Q: The target is a nuclear transport factor 2 family protein from Actinomycetes: MTAVATEADARVQESVRRFVAYCETGATEGLFAPDVFADITLPHWRIHVQGAEALISAKNGMHPPGGRTRVEKVLAGPTGYTLKVEERWEDGGQQWYCREAFLVDLDDEGRVTELSVYCTGDWDEALVARHGEAVSLLRP

The starting minibinder is: RAAEFLRRLFRSKPAVAVAFIQELIRDGFDPDDLDDEELEEALDELAKNIDDDFTREDIEELRRLWQ

Predicted complex (target, then binder):
Amino acid sequence: MTAVATEADARVQESVRRFVAYCETGATEGLFAPDVFADITLPHWRIHVQGAEALISAKNGMHPPGGRTRVEKVLAGPTGYTLKVEERWEDGGQQWYCREAFLVDLDDEGRVTELSVYCTGDWDEALVARHGEAVSLLRP
Amino acid sequence: RAAEFLRRLFRSKPAVAVAFIQELIRDGFDPDDLDDEELEEALDELAKNIDDDFTREDIEELRRLWQ
């Protein structure tokens, strides 16, 4: 993301900061418009979620807060952005892993109004280990 | 309790999980702080709206996972 200080760029930068903070801490202030719509694609499922309360509950149900979110890439546009992340979290005595791409539309106040999610699915420790035995990443 | 229940449900049937969350919210319940009575009331409301994509078997699965 370029460091150009425009009003549109500032809105995107703030939204990205809030989104990552939400993933890591569960903090939601100012992130979603009340009527946000999410189109979520998982490995074998496509689901829609309507409304901020439902979306927050769904995200909490899928990935508990308190984990670590590494930003891989942000591509900013005039009305939103694409955010690529790697998430790691702990649940049920086990470490979990996924990679996600978020396509985000913002309103004039910088709140997320539409969200498309593409997720690899959640990898448990056994899957991470099996992948590591079968595949050597050129860029870890 | 409620958070673990939802995580288990999302791993099995994410569409059912979303429908249940939306029903809880419509009924005025907090999906993240749910008790036995609220669960049964929400399930009763869902049972009134069973369709091709959401079945009686899904309701029984919700009950089983809550146990």

All structures and binding outcomes here are computed, not measured.

In the binder's second helix, A15 rests on target W45 and V18 on target V49. Where does A15V/V18P land relative to this parent sequence?

A: Below it in predicted binding, with no reliable pose. Proline at position 18 may disrupt the helix, though neither substitution is tested alone.

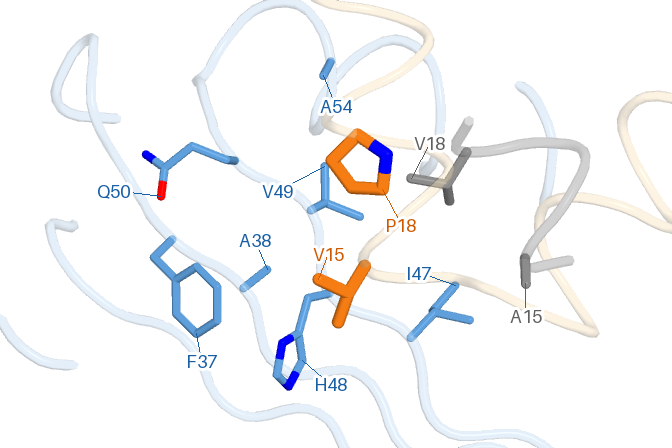
A15V/V18P near target I47 and V49, with old side chains gray, new ones orange and target residues blue. These views use one predicted model apiece and draw its polar contacts as dashes; the discussion ignores those that don't recur across predictions.

Q: In the binder's first helix, R7 and R11 both form salt bridges with target D91. Is R7E/R11K going to bind worse?

A: Yes, it is predicted to, and its placement is uncertain. Glutamate may repel target D91, while lysine keeps the charge but loses arginine's broad hydrogen-bonding tip.

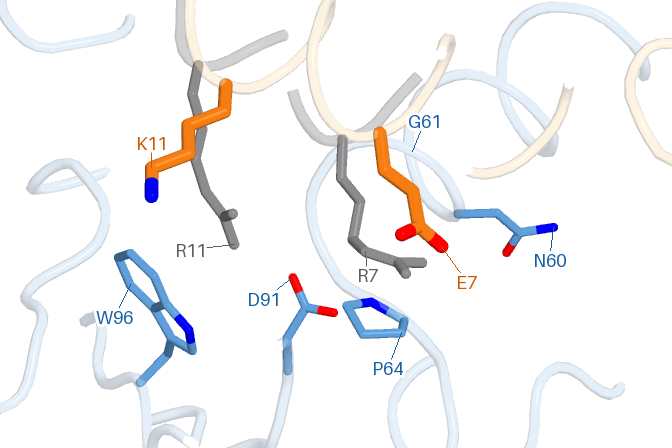
R7E/R11K near target P64, D91 and W96.

Q: Binder L6 grazes target G61, and the binder's loop residue K13 grazes target W45. Does L6I/K13A improve complementarity?

A: No, modelled binding worsens, and no clear pose emerges. Such marginal contacts do not explain the loss.

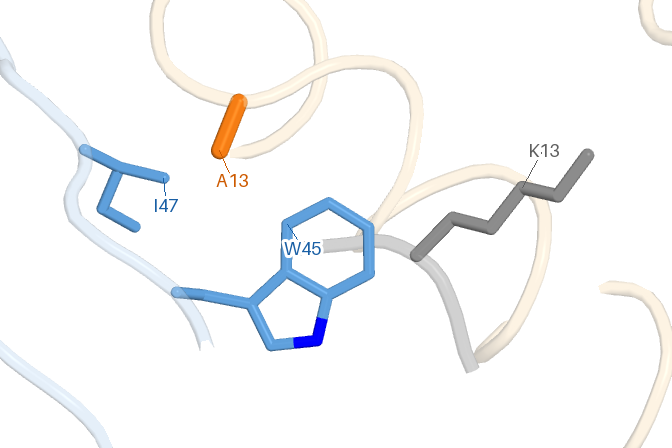
K13A near target W45 and I47.

Q: Binder R11 lies against target W96 as well as D91, while F29, in a binder loop, brushes target E53. Would R11Q/F29P make the binder better?

A: Probably not; it looks worse in the predictions, with no dependable pose. Glutamine cannot form the salt bridge, and proline may strain the loop.

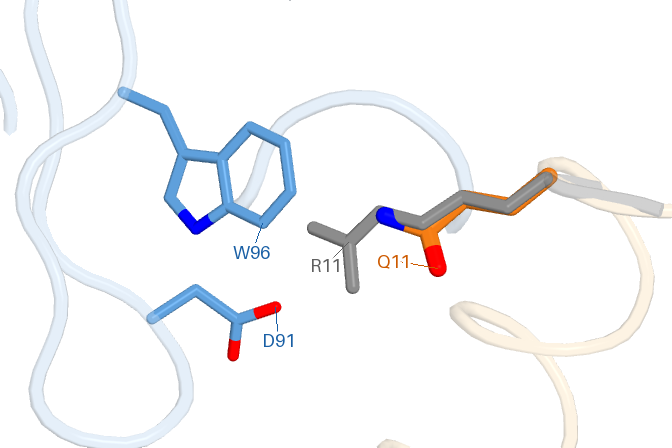
R11Q near target D91 and W96.

Q: Binder R7 lies along target G61, P64 and D91, and binder I21 meets target A54, S57 and A58. Is R7L/I21L harmful or helpful to the complex?

A: Very harmful to predicted binding, leaving the pose unresolved. Leucine at 7 offers target D91 no polar partner, and altered branching at 21 may fit the target helix poorly.

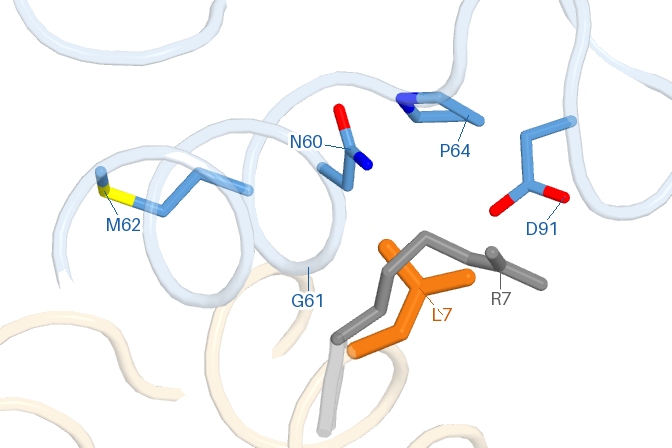
R7L near target G61, P64 and D91.

Q: Binder A15 touches target W45 near the start of the binder's second helix. Following A15P, how does binding compare with the parent sequence?

A: It is predicted to be far better, and this variant becomes the parent sequence. Proline contacts both W45 and I47 of the target. Its ring probably covers more of this hydrophobic strand surface, and a helix's first turn accommodates proline well.

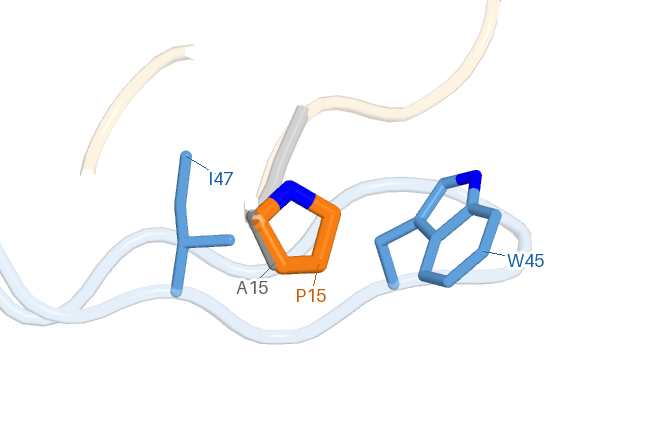
A15P near target W45 and I47.

Q: Binder R7 pairs with target D91, and F10, on the same binder helix, covers target A58, G61 and M62. Where does R7N/F10V land relative to the parent sequence?

A: Far below it in modelled binding, without a trustworthy pose. Both side chains shorten, so asparagine may miss target D91 and valine may leave a gap.

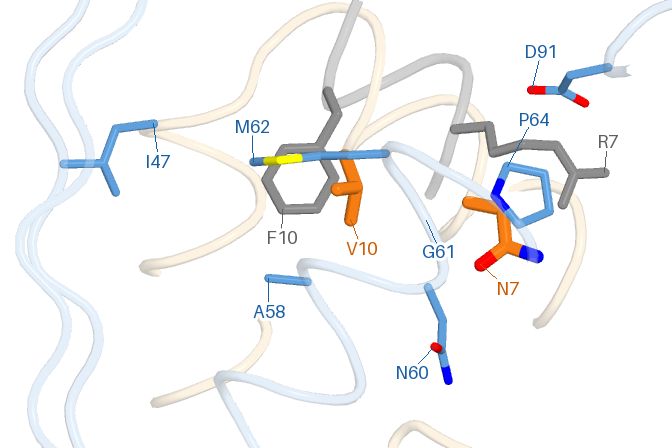
R7N/F10V near target A58, G61, M62 and D91.

Q: Binder L6 skims target G61, beside the patch under binder F10. Is L6K/F10M going to bind worse?

A: No, about equally by prediction, so the parent sequence stays. Methionine keeps phenylalanine's partners, suggesting that another large hydrophobic residue can serve. Binder K6 hydrogen-bonds to target S57 and binder Q22 to the backbone of target Q50, but binder P14 loses target I47.

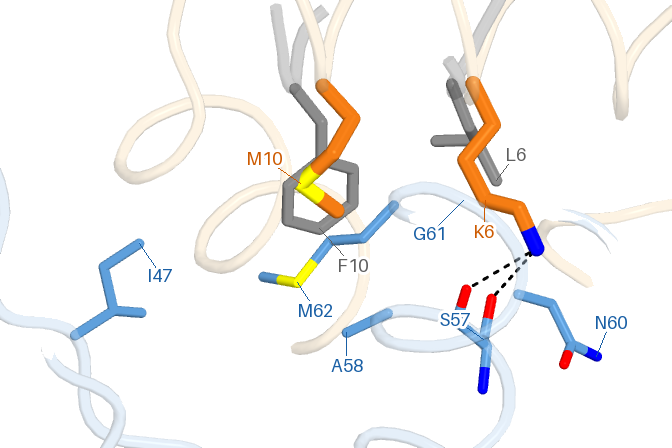
L6K/F10M near target S57, A58, G61 and M62.

Q: Binder I21 sits over the small target residues A54, S57 and A58. Does I21N improve complementarity?

A: No, computed binding worsens. Asparagine hydrogen-bonds to target S57, and binder D32 to target N60, but binder R7, P14 and V18 lose packing with target G61, I47 and V49, respectively. The added bonds apparently cannot replace a close hydrophobic fit.

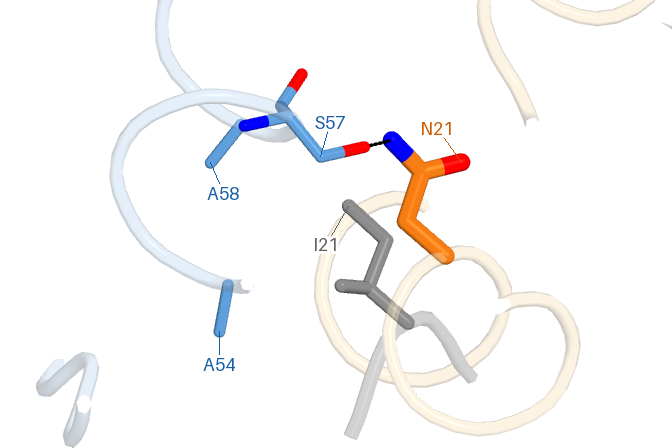
I21N near target A54, S57 and A58.

Q: Binder P14 nestles against target L42, W45 and I47, while binder Q22 just reaches target V49, Q50 and A54. Would P14L/Q22W make the binder better?

A: Probably not; predicted binding looks far worse, with no settled pose. Leucine may fit proline's niche badly, or tryptophan may crowd the target strand.

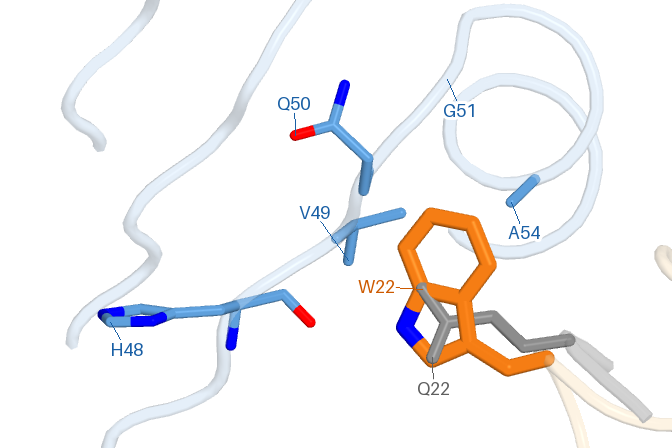
Q22W near target V49, Q50 and A54.

Q: Binder P15 covers target W45 and I47, and the binder's loop residue P31 touches target S57. Is P15S/P31V harmful or helpful?

A: Harmful, in the model. Valine retains the contact, but serine only grazes proline's partners. Binder V18 also loses target I47, and binder D32 its hydrogen bond to target S57. Reduced hydrophobic cover is a plausible cause.

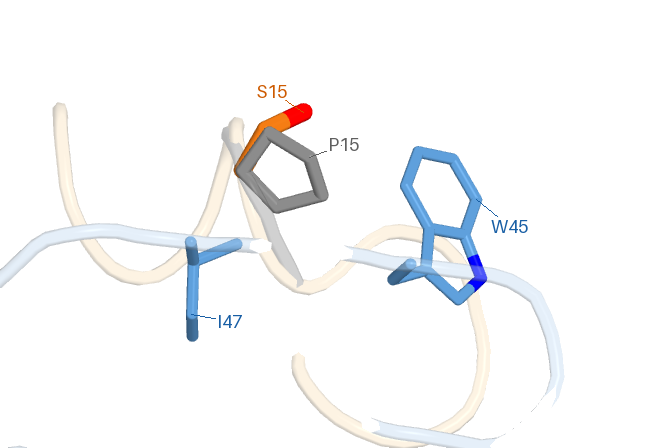
P15S near target W45 and I47.

Q: Binder S12 brushes target W45, and binder V18 rests on target I47 and V49. Following S12D/V18I, how does the binder compare?

A: It is expected to bind worse than the parent sequence. Both positions keep their contacts, but binder I21 loses target A58, and binder D32 its bond to target S57. The larger isoleucine may nudge the helix outward, though aspartate could contribute.

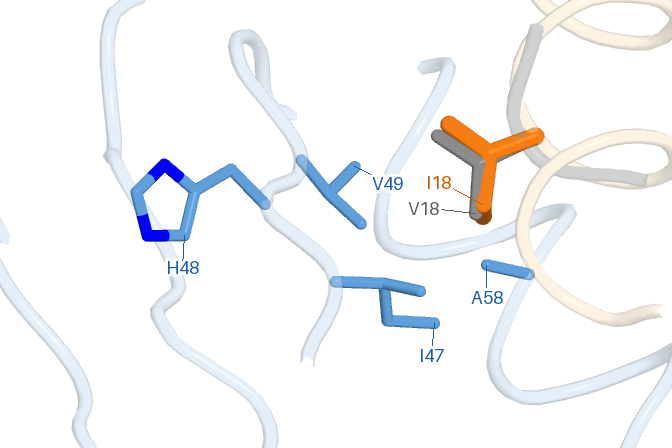
V18I near target I47, V49 and A58.

Q: Binder L6 lightly touches target G61, and binder R7 forms its salt bridge with target D91. Where does L6M/R7H land?

A: On par in predicted binding, and it is not kept. Methionine stays peripheral. Histidine hydrogen-bonds to target D91, perhaps preserving enough of arginine's role despite losing target G61 and P64. Binder D32 again loses its bond to target S57, so that bond seems dispensable.

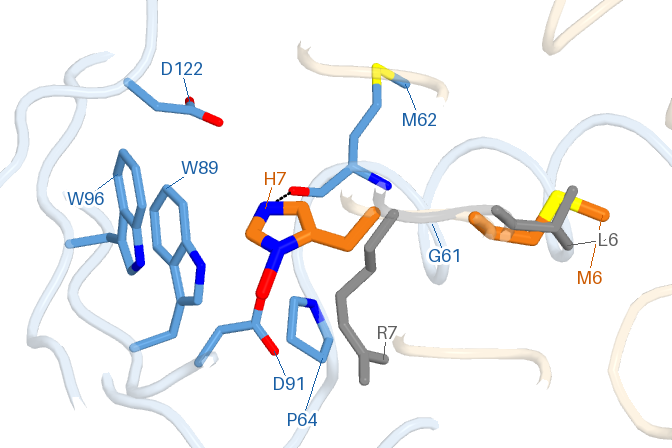
L6M/R7H near target G61, P64 and D91.

Q: Binder K13 now leans on target W45, while binder L6 still skims target G61. Is L6F/K13M going to bind worse?

A: No, about equally in the model, so the parent sequence stands. Phenylalanine only grazes target G61, and methionine makes no lasting contact, suggesting that lysine's packing contributes little.

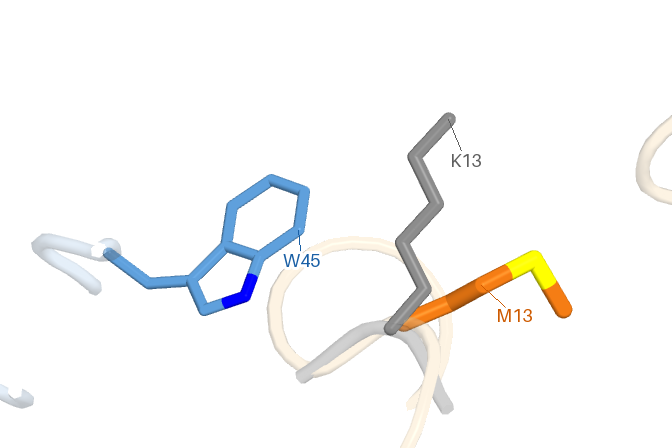
K13M near target W45.

Q: The binder's loop residue D32 hydrogen-bonds to target S57, while L43, in its third helix, has no stable target contact. Does D32E/L43V improve complementarity?

A: Yes, predicted binding improves, and both substitutions carry forward. Glutamate hydrogen-bonds to target N60 and lies against it. Its extra reach may explain the gain, though an indirect effect of valine cannot be excluded.

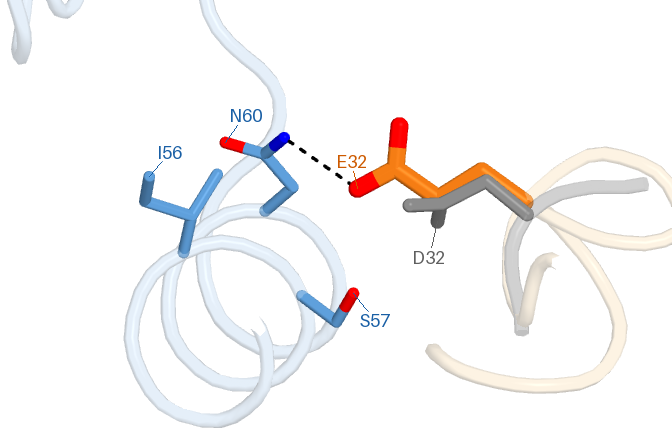
D32E near target I56, S57 and N60.

Q: I59, in the binder's fourth helix, makes no lasting target contact. Would I59V make the binder better?

A: Probably not; computed binding looks unchanged, and isoleucine stays. Valine does not engage the target either, so the missing methyl group presumably matters little.

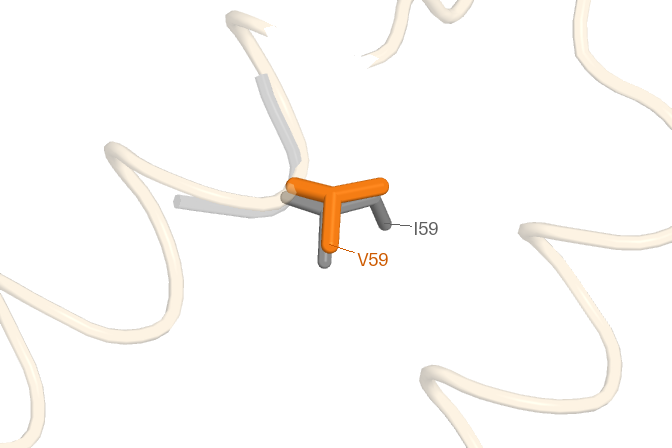
I59V, with no target residue close enough to show.

Q: Neither the binder's terminal R1 nor L24, in its second helix, consistently touches the target. Is R1K/L24A harmful or helpful?

A: Helpful, by prediction, and this becomes the parent sequence. Neither new residue engages the target, but binder E32 adds packing and a hydrogen bond with target S57. A subtle shift in the binder could be responsible; which substitution matters is unclear.

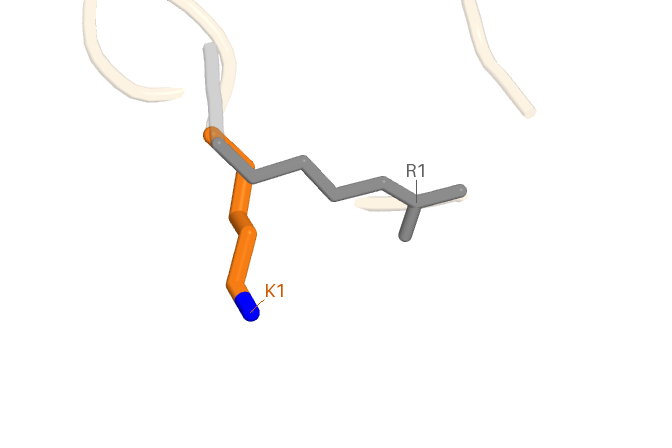
R1K, with no target residue in range.

Q: Binder D27, in the second helix, and I50, in a binder loop, also lack stable target contacts. Following D27L/I50L, how does the binder compare?

A: It is expected to bind comparably, and neither substitution is kept. Both leucines stay off the interface, which probably explains why.

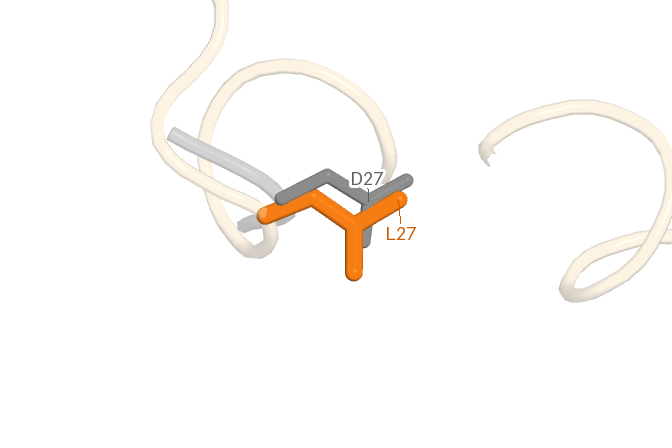
D27L, with no target residue nearby.

Q: The binder's loop residue D52 has no persistent target contact. Where does D52P land relative to the parent sequence?

A: Far below it in predicted binding, with no credible pose. Direct contacts cannot explain this; proline may distort a loop that supports the binder's fold.

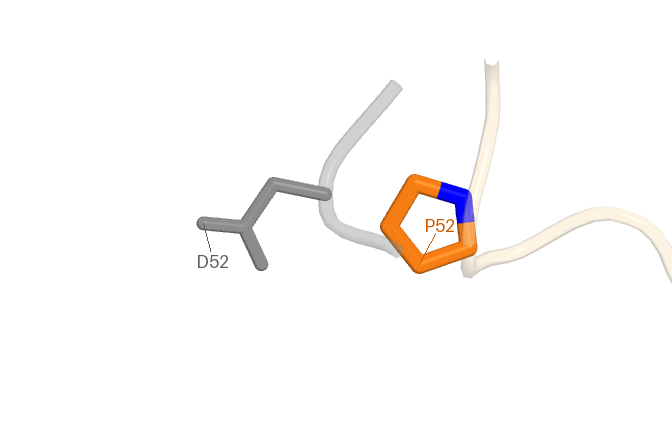
D52P, with no target residue near enough to draw.

Q: Which design comes out best overall?

A: The one carrying R1K/A15P/L24A/D32E/L43V, with a confidently modelled interface and far better predicted binding than the start: KAAEFLRRLFRSKPPVAVAFIQEAIRDGFDPEDLDDEELEEAVDELAKNIDDDFTREDIEELRRLWQ

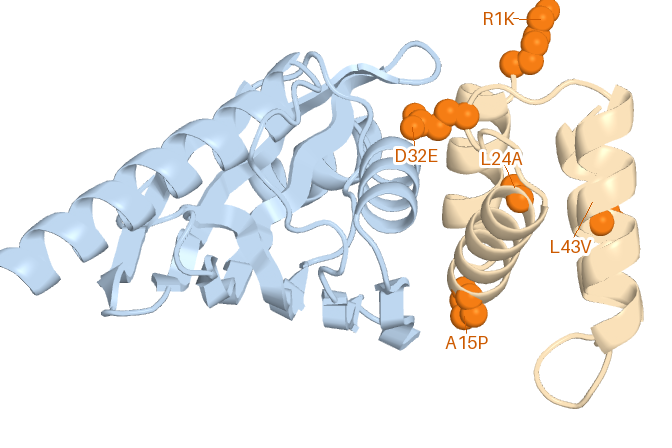
The final complex, with the target pale blue, the binder pale orange and substituted side chains as orange spheres.

Q: What does this target want from a binder?

A: The predictions favor compact hydrophobic residues, binder P14, P15 and V18, over the target's strand residues L42, W45, I47 and V49. Proline at 15 is the only gain traced to a single substitution. Against the target helix, they favor a large hydrophobic residue at binder position 10, phenylalanine or possibly methionine, and isoleucine at 21. Binder I25, never varied, extends that packing to target E53 and A54.

Around this surface, they favor binder R7 and R11 pairing with target D91, with histidine a possible alternative at 7, and binder E32 reaching target S57 and N60. They disfavor asparagine at binder position 21 and proline at 52. Less certainly, because these substitutions come in pairs, they argue against removing the partners of target D91, shrinking binder F10, replacing binder P14 or V18, and adding bulk at binder position 22.